# Fitting a nanobody to a charged and hydrophobic site on a Vibrio DUF2492 protein

A surface that mixes hydrophobic side chains with charges of both signs poses a chemical problem: a binder must cover the nonpolar parts without stranding a charge away from water. The target, a DUF2492 family protein from Vibrio, offered such a surface on a helix and its neighbouring loops.

Target sequence: MSRSVHGHKVMDLLSESDKVFNKVEFLKEMAITFGEDAAFHTCSEKELSAEGLIDLLLNKGKFIESENGLTMAANSRCDH

Starting nanobody: QVQLQESGGGLVQPGGSLRLSCAASGRIDDNYAWSWFRQAPGKEREFVAVAFWRRGRIFYADSVQGRFTVSRDDAKNTVYLQMNSLKPEDTAVYYCAIDRIGPYRRGETYWGQGTQVTVSS

Predicted structure:
């Protein structure tokens, strides 16, 4: 089984990078960093694809997408 | 250590086509992602495409989607970028790069030296 990566690790990847990524670039970065077959989870969801996790985080307002790329919303981490 | 060399750049009119090559000095297994980037004068380097060969997934920047195609020739350790319907905005130095794919920590990116593409009347 591919290891499951918590969404916090993905948020860390985005927030700790000096680069601004659009969605496609960030999908590439996630695959390079965590592996092409990695699955993802959050406090409430399991077995997410990389794209599924990004879409979930956008839908929950934890990621913000703009013309310049993806950014983190304030207080967006799961506290548990 | 692996060296990458791009070739195939040149001057072309708008609407034209070019095929870039990126040759590696040795065998690169499917644990590496192959990318193309470009940099226009006075701008930051921007992502063009990336290929993940193990599962055959290829991703493109929106600005080139439908016009550019990545392929490979395993026997020659070479990756290609077919560029069609070229626009003046595609003018840039094009770079090939490889990255080792996880699951551990991010490794170092290996870059080629670049090949100039100029799209002009």
């Amino acid at each position: 089984m591919s290891r499951s990566v918590h969404g916090h690790k993905v948020m860390d990847l985005l927030s700790e990078s000096d680069k601004v990524f659009n969605k496609v670039e960030f999908l590439k970065e996630m695959a390079i960093t965590f592996g092409e077959d990695a699955a993802f989870h959050t406090c409430s969801e399991k077995e997410l694809s990389a794209e599924g996790l990004i879409d979930l985080l956008l839908n929950k307002g934890k990621f913000i997408e703009s013309e310049n790329g993806l950014t983190m919303a304030a207080n967006s981490r799961c506290d548990h | 250590q692996v060296q990458l060399q791009e070739s195939g750049g040149g001057l072309v009119q708008p609407g034209g086509s070019l095929r870039l090559s990126c040759a590696a000095s040795g065998r690169i297994d499917d644990n590496y992602a192959w990318s193309w980037f470009r940099q226009a004068p006075g701008k930051e380097r921007e992502f063009v495409a990336v290929a993940f060969w193990r599962r055959g997934r290829i991703f493109y920047a929106d600005s080139v989607q439908g016009r550019f195609t990545v392929s490979r020739d395993d026997a020659k350790n070479t990756v290609y970028l077919q560029m069609n319907s070229l626009k003046p905005e595609d003018t840039a130095v094009y770079y090939c790069a490889i990255d080792r794919i996880g699951p551990y920590r991010r490794g170092e990116t290996y870059w080629g030296q670049g090949t100039q593409v100029t799209v002009s009347s």

Residues are numbered sequentially along each chain, without an antibody numbering scheme. All structures and effects on binding came from computation, and none was measured.

At the start, the binder's framework residue F47 and CDR2 residues V50 and F52 lay against target K28, while binder R55 paired with target D37. CDR3 gathered around target I32, with binder R106 reaching target E29. Every replacement below was made in the binder, and each mutant was compared with the parent, meaning the best design up to that point.

## 1. P103→L

With P103→L in CDR3, the modelled interaction got stronger. Proline had only grazed the target, whereas leucine formed a backbone hydrogen bond with target T33. Binder I101 shifted from target G35 to I32, and binder Y104 settled against target F34. Proline restricts the backbone and lacks an amide hydrogen, so removing it may have helped the loop fit. This mutant became the parent.

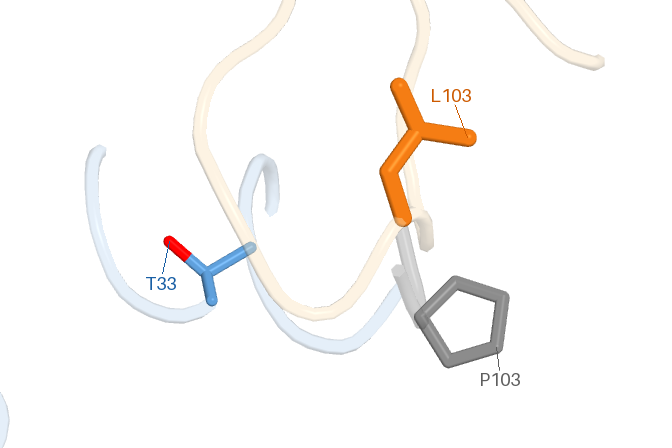
P103→L near target T33, with the old binder laid onto the new pose, the old side chain gray, the new one orange and target residues blue. The close-ups each come from a single predicted structure, whose polar contacts are dashed; only those that persist from model to model count as bonds in the text.

## 2. A33→P, G56→K, D99→N, L103→N

Together, A33→P, G56→K, D99→N and L103→N had a strongly negative predicted effect, leaving no reliable binding pose. In the parent, D99 had rested on target I32 and L103 had bonded to target T33, while the other two positions made only glancing contact. Proline might have distorted CDR1, but the cause could not be isolated.

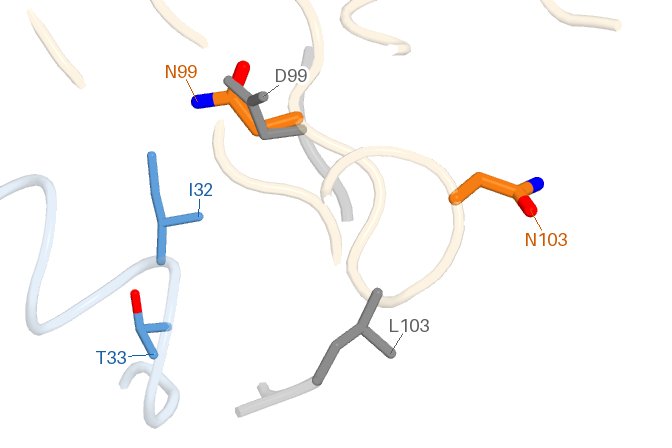
L103→N and D99→N, overlaid on the parent's pose near target I32 and T33.

## 3. F52→G, R54→K, R55→Y, Y104→P

The modelled interaction got far weaker with F52→G, R54→K, R55→Y and Y104→P, and the binder could not be placed with confidence. F52 had covered target A31, I32 and E36, both arginines had paired with target D37, and Y104 had engaged target R3, V5, T33 and F34. Lost ring packing, lost charge and a constrained backbone were all plausible causes.

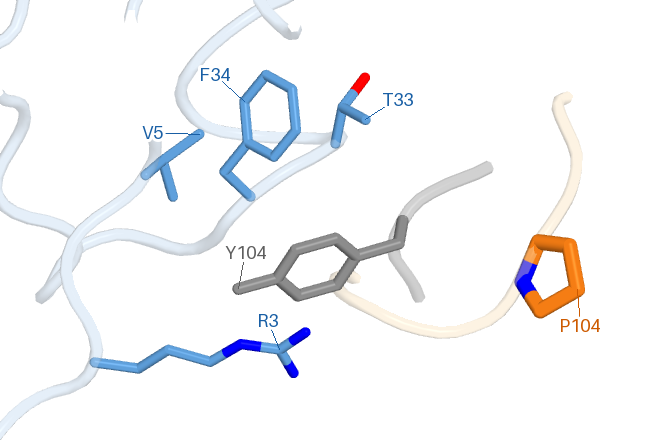
Y104→P, overlaid on the parent's pose near target R3, V5, T33 and F34.

## 4. D99→E

D99→E in CDR3 had a large positive predicted effect. Glutamate kept the charge and added a methylene group, yet it touched target I32 less than aspartate had. Elsewhere, binder F59 gained packing on target V24 and K28, and binder R55 lost packing on target D37. These shifts did not readily explain so large a gain. The mutant became the parent.

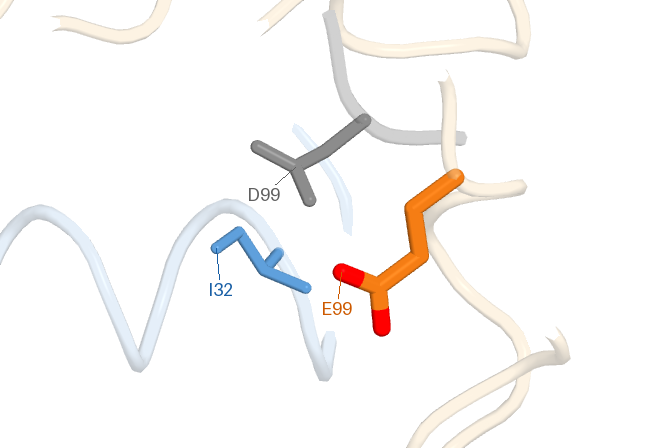
D99→E beside target I32.

## 5. Y104→W

Y104→W in CDR3 left the modelled interaction essentially unchanged. Tryptophan kept tyrosine's packing on target V5 and F34 and its backbone bond to T33, and also reached target R3 and S4. The position apparently had room for a larger ring but gained nothing from it, so tyrosine stayed.

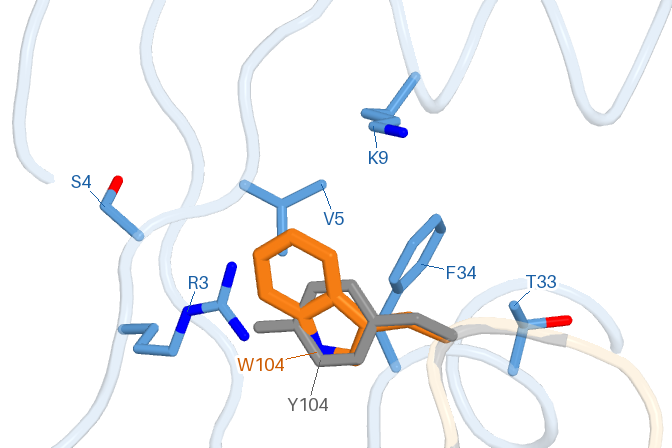
Y104→W among target R3, S4, V5, K9, T33 and F34.

## 6. R54→Y, F59→N, G102→T, R106→K

Combining R54→Y, F59→N, G102→T and R106→K made the modelled interaction much weaker, with no dependable pose. The parent had used R54 and R106 for salt bridges to target D37 and E29, F59 for packing, and G102 for a backbone bond to target I32. Threonine may have crowded that close backbone approach, although any of the four could have contributed.

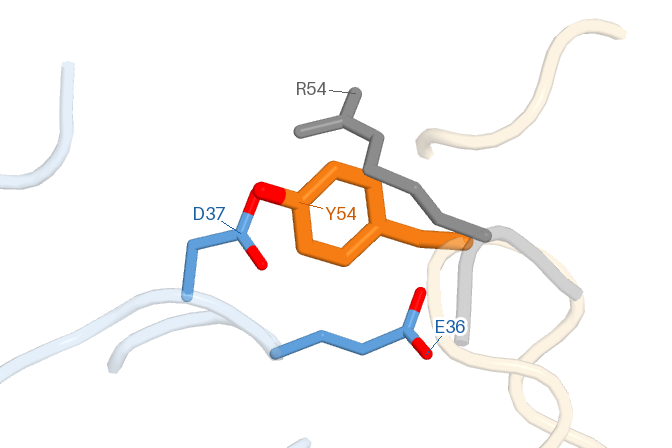
R54→Y, overlaid on the parent's pose near target E36 and D37.

## 7. R106→S

The predicted effect of R106→S in CDR3 was strongly negative. Arginine had paired with target E29 and lain against I32, while the short, neutral serine made no lasting contact. Binder L103 also lost its bond to target T33, Y104 left target V5, and R54 lost its hydrogen bond to target E36. The spread of these losses suggested that arginine helped position the loop as well as supplying charge.

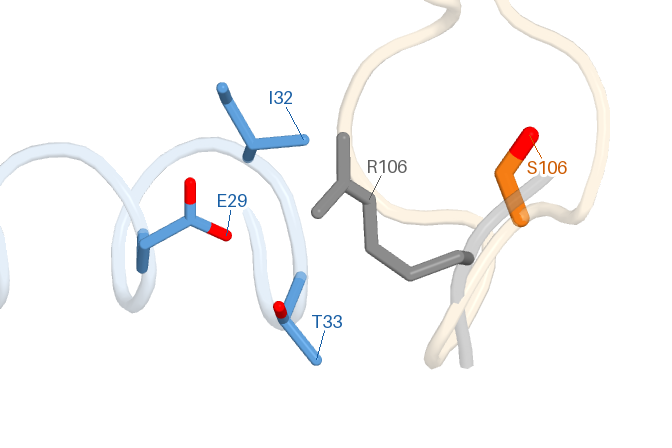
R106→S near target E29, I32 and T33.

## 8. F59→I

F59→I in CDR2 made no appreciable difference to the modelled interaction. Phenylalanine had packed on target V24, L27 and K28, whereas the smaller isoleucine only brushed V24 and K28. Binder F47 and R55 gained packing, while R54 lost its links to target E36 and D37 and R106 left target I32. The ring seemed dispensable, but the parent was retained.

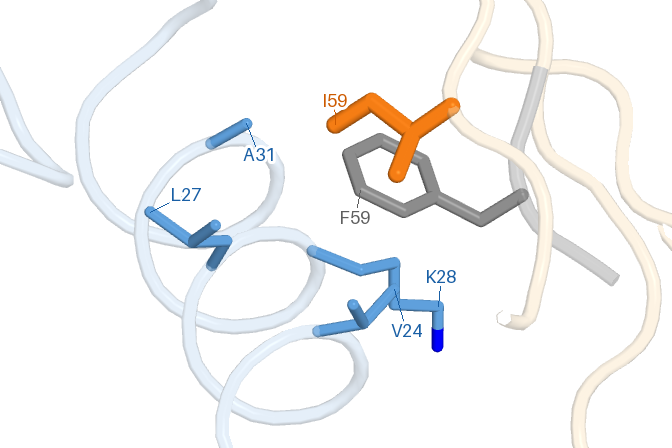
F59→I near target V24, L27, K28 and A31.

## 9. W53→V, R57→K, F59→I, I101→V

The set W53→V, R57→K, F59→I and I101→V made the modelled interaction stronger. K57 packed on target E36 and formed a hydrogen bond with it involving the backbone, where arginine had made no stable contact. I59 lay on target K28, V101 kept the packing on target I32, and V53 gave up tryptophan's faint touch on target E36.

Elsewhere, binder E99 formed a salt bridge with target K28, and framework residues F47 and D62 met target E25 and V24. Binder R54 lost its bonds to target E36 and D37, and R106 its packing on target I32. F59→I alone had been neutral, so the gain probably involved the other replacements. All four were carried into the new parent.

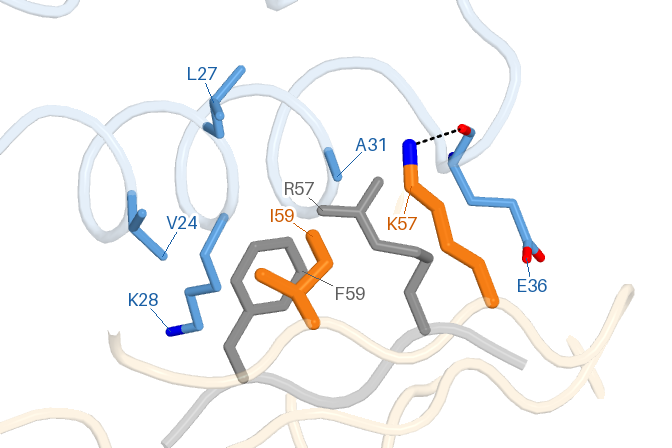
F59→I and R57→K with target V24, L27, K28, A31 and E36.

## 10. F52→L, E99→D, L103→N, Y104→F

A sharply negative predicted effect followed F52→L, E99→D, L103→N and Y104→F, and no credible pose emerged. The mutant shortened the acid that had paired with target K28, removed the ring over target A31 and I32, and altered both residues bonded to target T33. Their separate costs could not be read from this result.

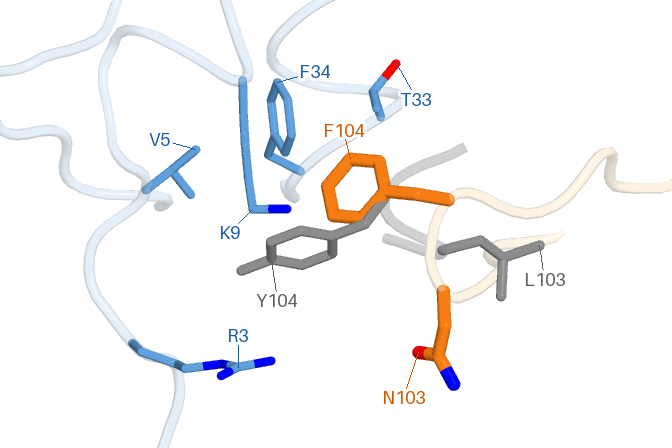
Y104→F and L103→N, overlaid on the parent's pose near target R3, V5, K9, T33 and F34.

## 11. F52→L

On its own, F52→L in CDR2 made the modelled interaction far weaker, again without a reliable pose. Phenylalanine had spanned target A31, I32 and E36. Leucine is also hydrophobic, so the broad, flat shape of the ring probably mattered. This replacement could have sufficed to explain the previous mutant's result.

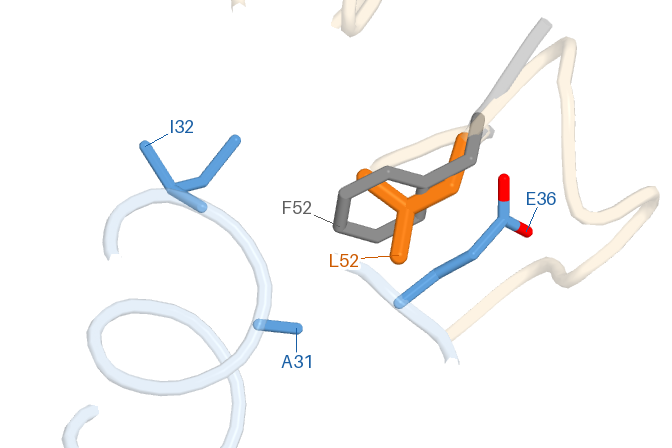
F52→L, overlaid on the parent's pose near target A31, I32 and E36.

## 12. T109→A

T109→A in CDR3 had a negative predicted effect. Neither residue made a lasting contact with the target, so direct contacts offered no explanation. However, binder L103 lost its backbone bond to target T33, and binder Y104 slipped off target V5. Threonine may have supported the shape of the loop from outside the interface.

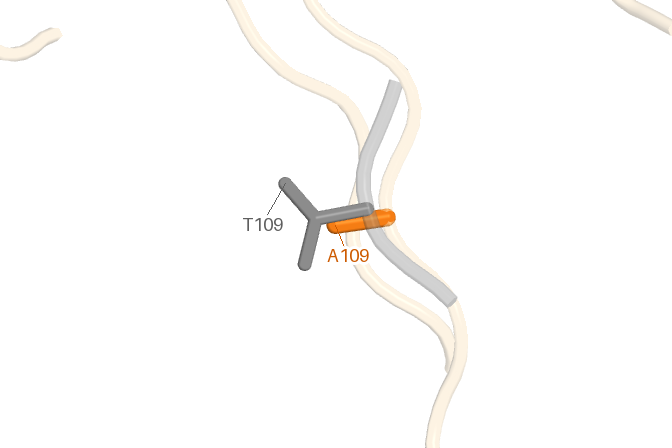
T109→A, with no target residue close enough to be drawn.

## 13. V101→E

With V101→E in CDR3, the modelled interaction got much weaker and the pose became uncertain. Valine, like isoleucine before it, had packed on target I32. Glutamate would have put a carboxylate against that nonpolar side chain and near the acidic target E36, probably paying to shed water with no compensating partner.

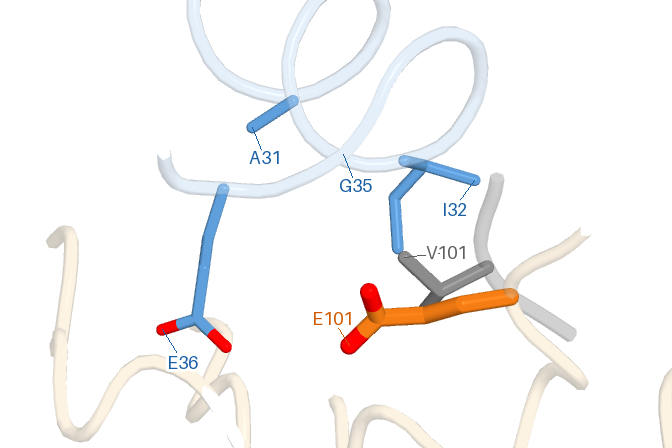
V101→E, overlaid on the parent's pose near target A31, I32, G35 and E36.

## 14. V50→S, R55→K, G56→F, Y104→F

For V50→S, R55→K, G56→F and Y104→F, the predicted effect was negative. S50 still lay on target K28, and F56, like glycine, only skimmed target E36. K55 kept the salt bridge to target D37 but no longer packed on E36, and binder K57 lost its hydrogen bond there. F104 held target T33 and F34 but lost V5. Several small losses may have added up.

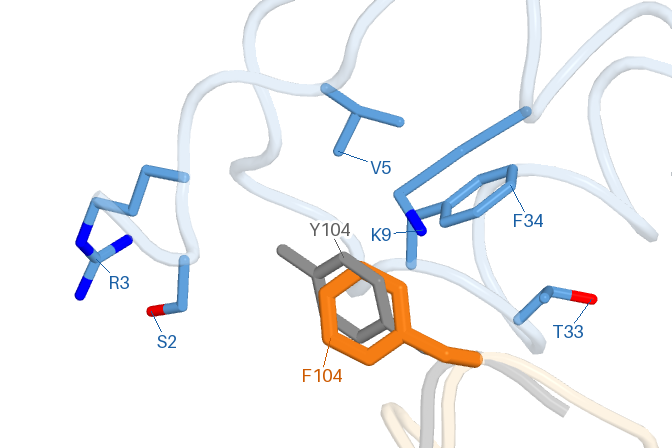
Y104→F near target S2, R3, V5, K9, T33 and F34.

## 15. F52→I, R54→V, I59→Y, G102→L

F52→I, R54→V, I59→Y and G102→L greatly weakened the modelled interaction, and no trustworthy pose remained. R54 had hardly touched the target, while I59 had rested on target K28. Losing the F52 ring was a likely cause, given the leucine result, but adding bulk where G102 had bonded to target I32 was another possibility.

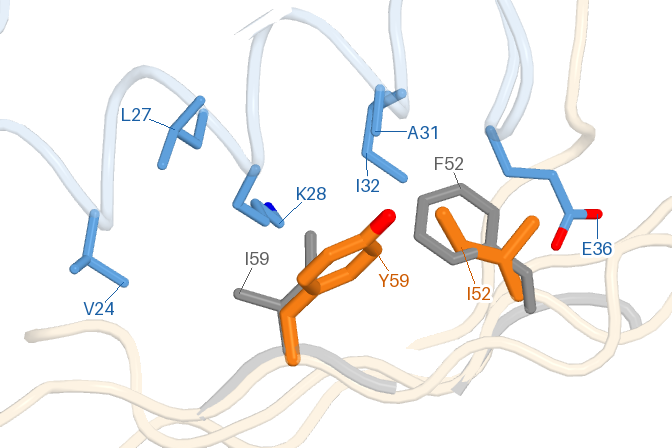
F52→I and I59→Y, overlaid on the parent's pose near target V24, L27, K28, A31, I32 and E36.

## 16. I59→M

The predicted effect of I59→M in CDR2 was neutral. The longer, flexible methionine kept the contact with target K28 and added L27, and binder G56 gained a hydrogen bond to target E36. Binder R106 lost its salt bridge to target E29 but also its closeness to the like-charged K28. That bridge alone therefore seemed unlikely to account for arginine's value. Isoleucine was kept.

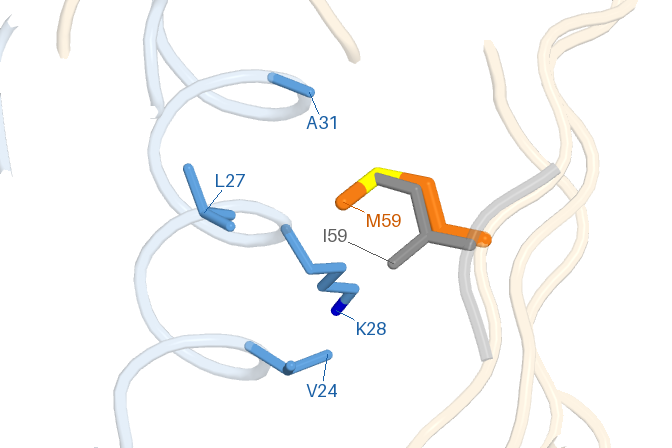
I59→M near target V24, L27, K28 and A31.

## 17. A33→W, S35→D, L103→R, R106→F

The modelled interaction became far weaker under A33→W, S35→D, L103→R and R106→F, with no convincing pose. In CDR1, A33 and S35 had lightly touched target I32 and K28, and L103 in CDR3 had bonded to target T33. Losing R106, the partner of target E29, had already been costly, though added bulk or charge at the other positions could also have interfered.

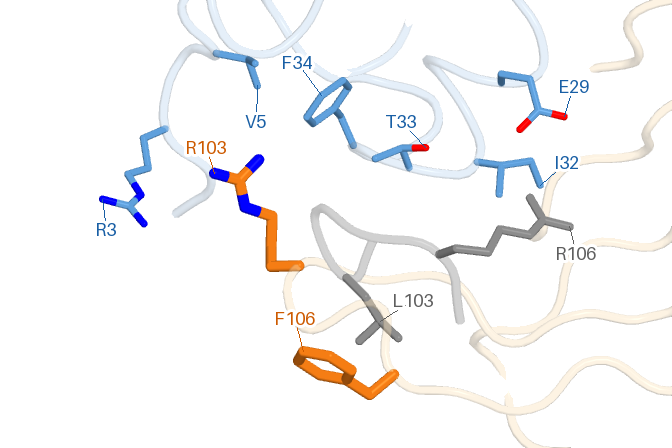
L103→R and R106→F, overlaid on the parent's pose near target R3, V5, E29, I32, T33 and F34.

## 18. F52→K, V101→W, L103→H, Y104→L

F52→K, V101→W, L103→H and Y104→L had a large negative predicted effect and left the binder's placement unresolved. The mutant put charge and bulk where F52 and V101 had covered target I32, and changed both residues bonded to target T33. The result fitted a need for the F52 ring without isolating it.

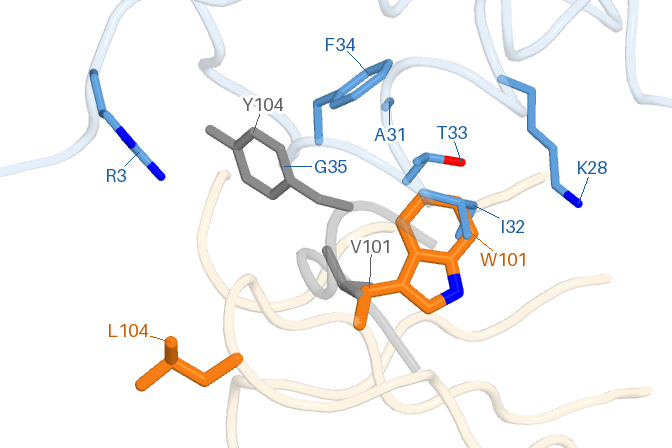
Y104→L and V101→W, overlaid on the parent's pose near target R3, K28, A31, I32, T33, F34 and G35.

## The resulting design and what the target wants

The best design was mutant 9, which carried W53→V, R57→K, F59→I, D99→E, I101→V and P103→L. Its modelled interaction was far stronger than that of the starting nanobody, and its interface was predicted with confidence.

Final sequence: QVQLQESGGGLVQPGGSLRLSCAASGRIDDNYAWSWFRQAPGKEREFVAVAFVRRGKIIYADSVQGRFTVSRDDAKNTVYLQMNSLKPEDTAVYYCAIERVGLYRRGETYWGQGTQVTVSS

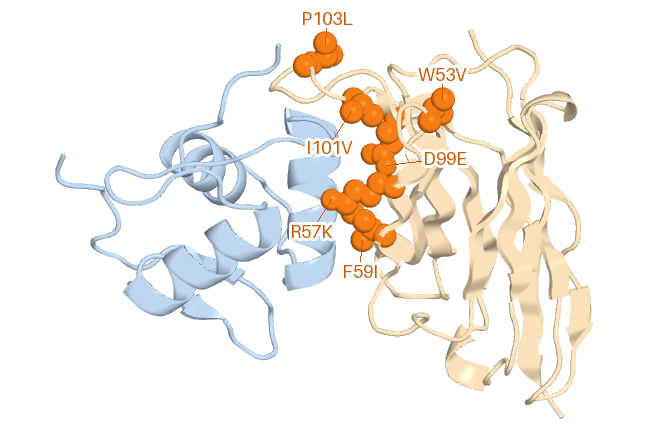
The final complex, with the target pale blue, the binder pale orange and side chains that differ from the start as orange spheres.

The predictions favored a nonpolar cover for target A31 and I32, made of phenylalanine at binder position 52 and valine or isoleucine at 101. Beside it, binder G102, L103 and Y104 formed backbone bonds to target I32 and T33, and either tyrosine or tryptophan at 104 suited target V5 and F34.

Around this centre, the predictions favored glutamate at binder position 99, within reach of target K28, and arginine at 106, near target E29. Binder R55 and K57 met the acidic target loop at E36 and D37, although their individual worth was never isolated. Binder position 59 accepted several hydrophobic shapes against target K28.

The changes to avoid, by these predictions, were losing the ring at binder position 52, placing an acid at 101, shortening R106 to serine, returning to aspartate at 99 or proline at 103, and trimming T109, even though it lay away from the target.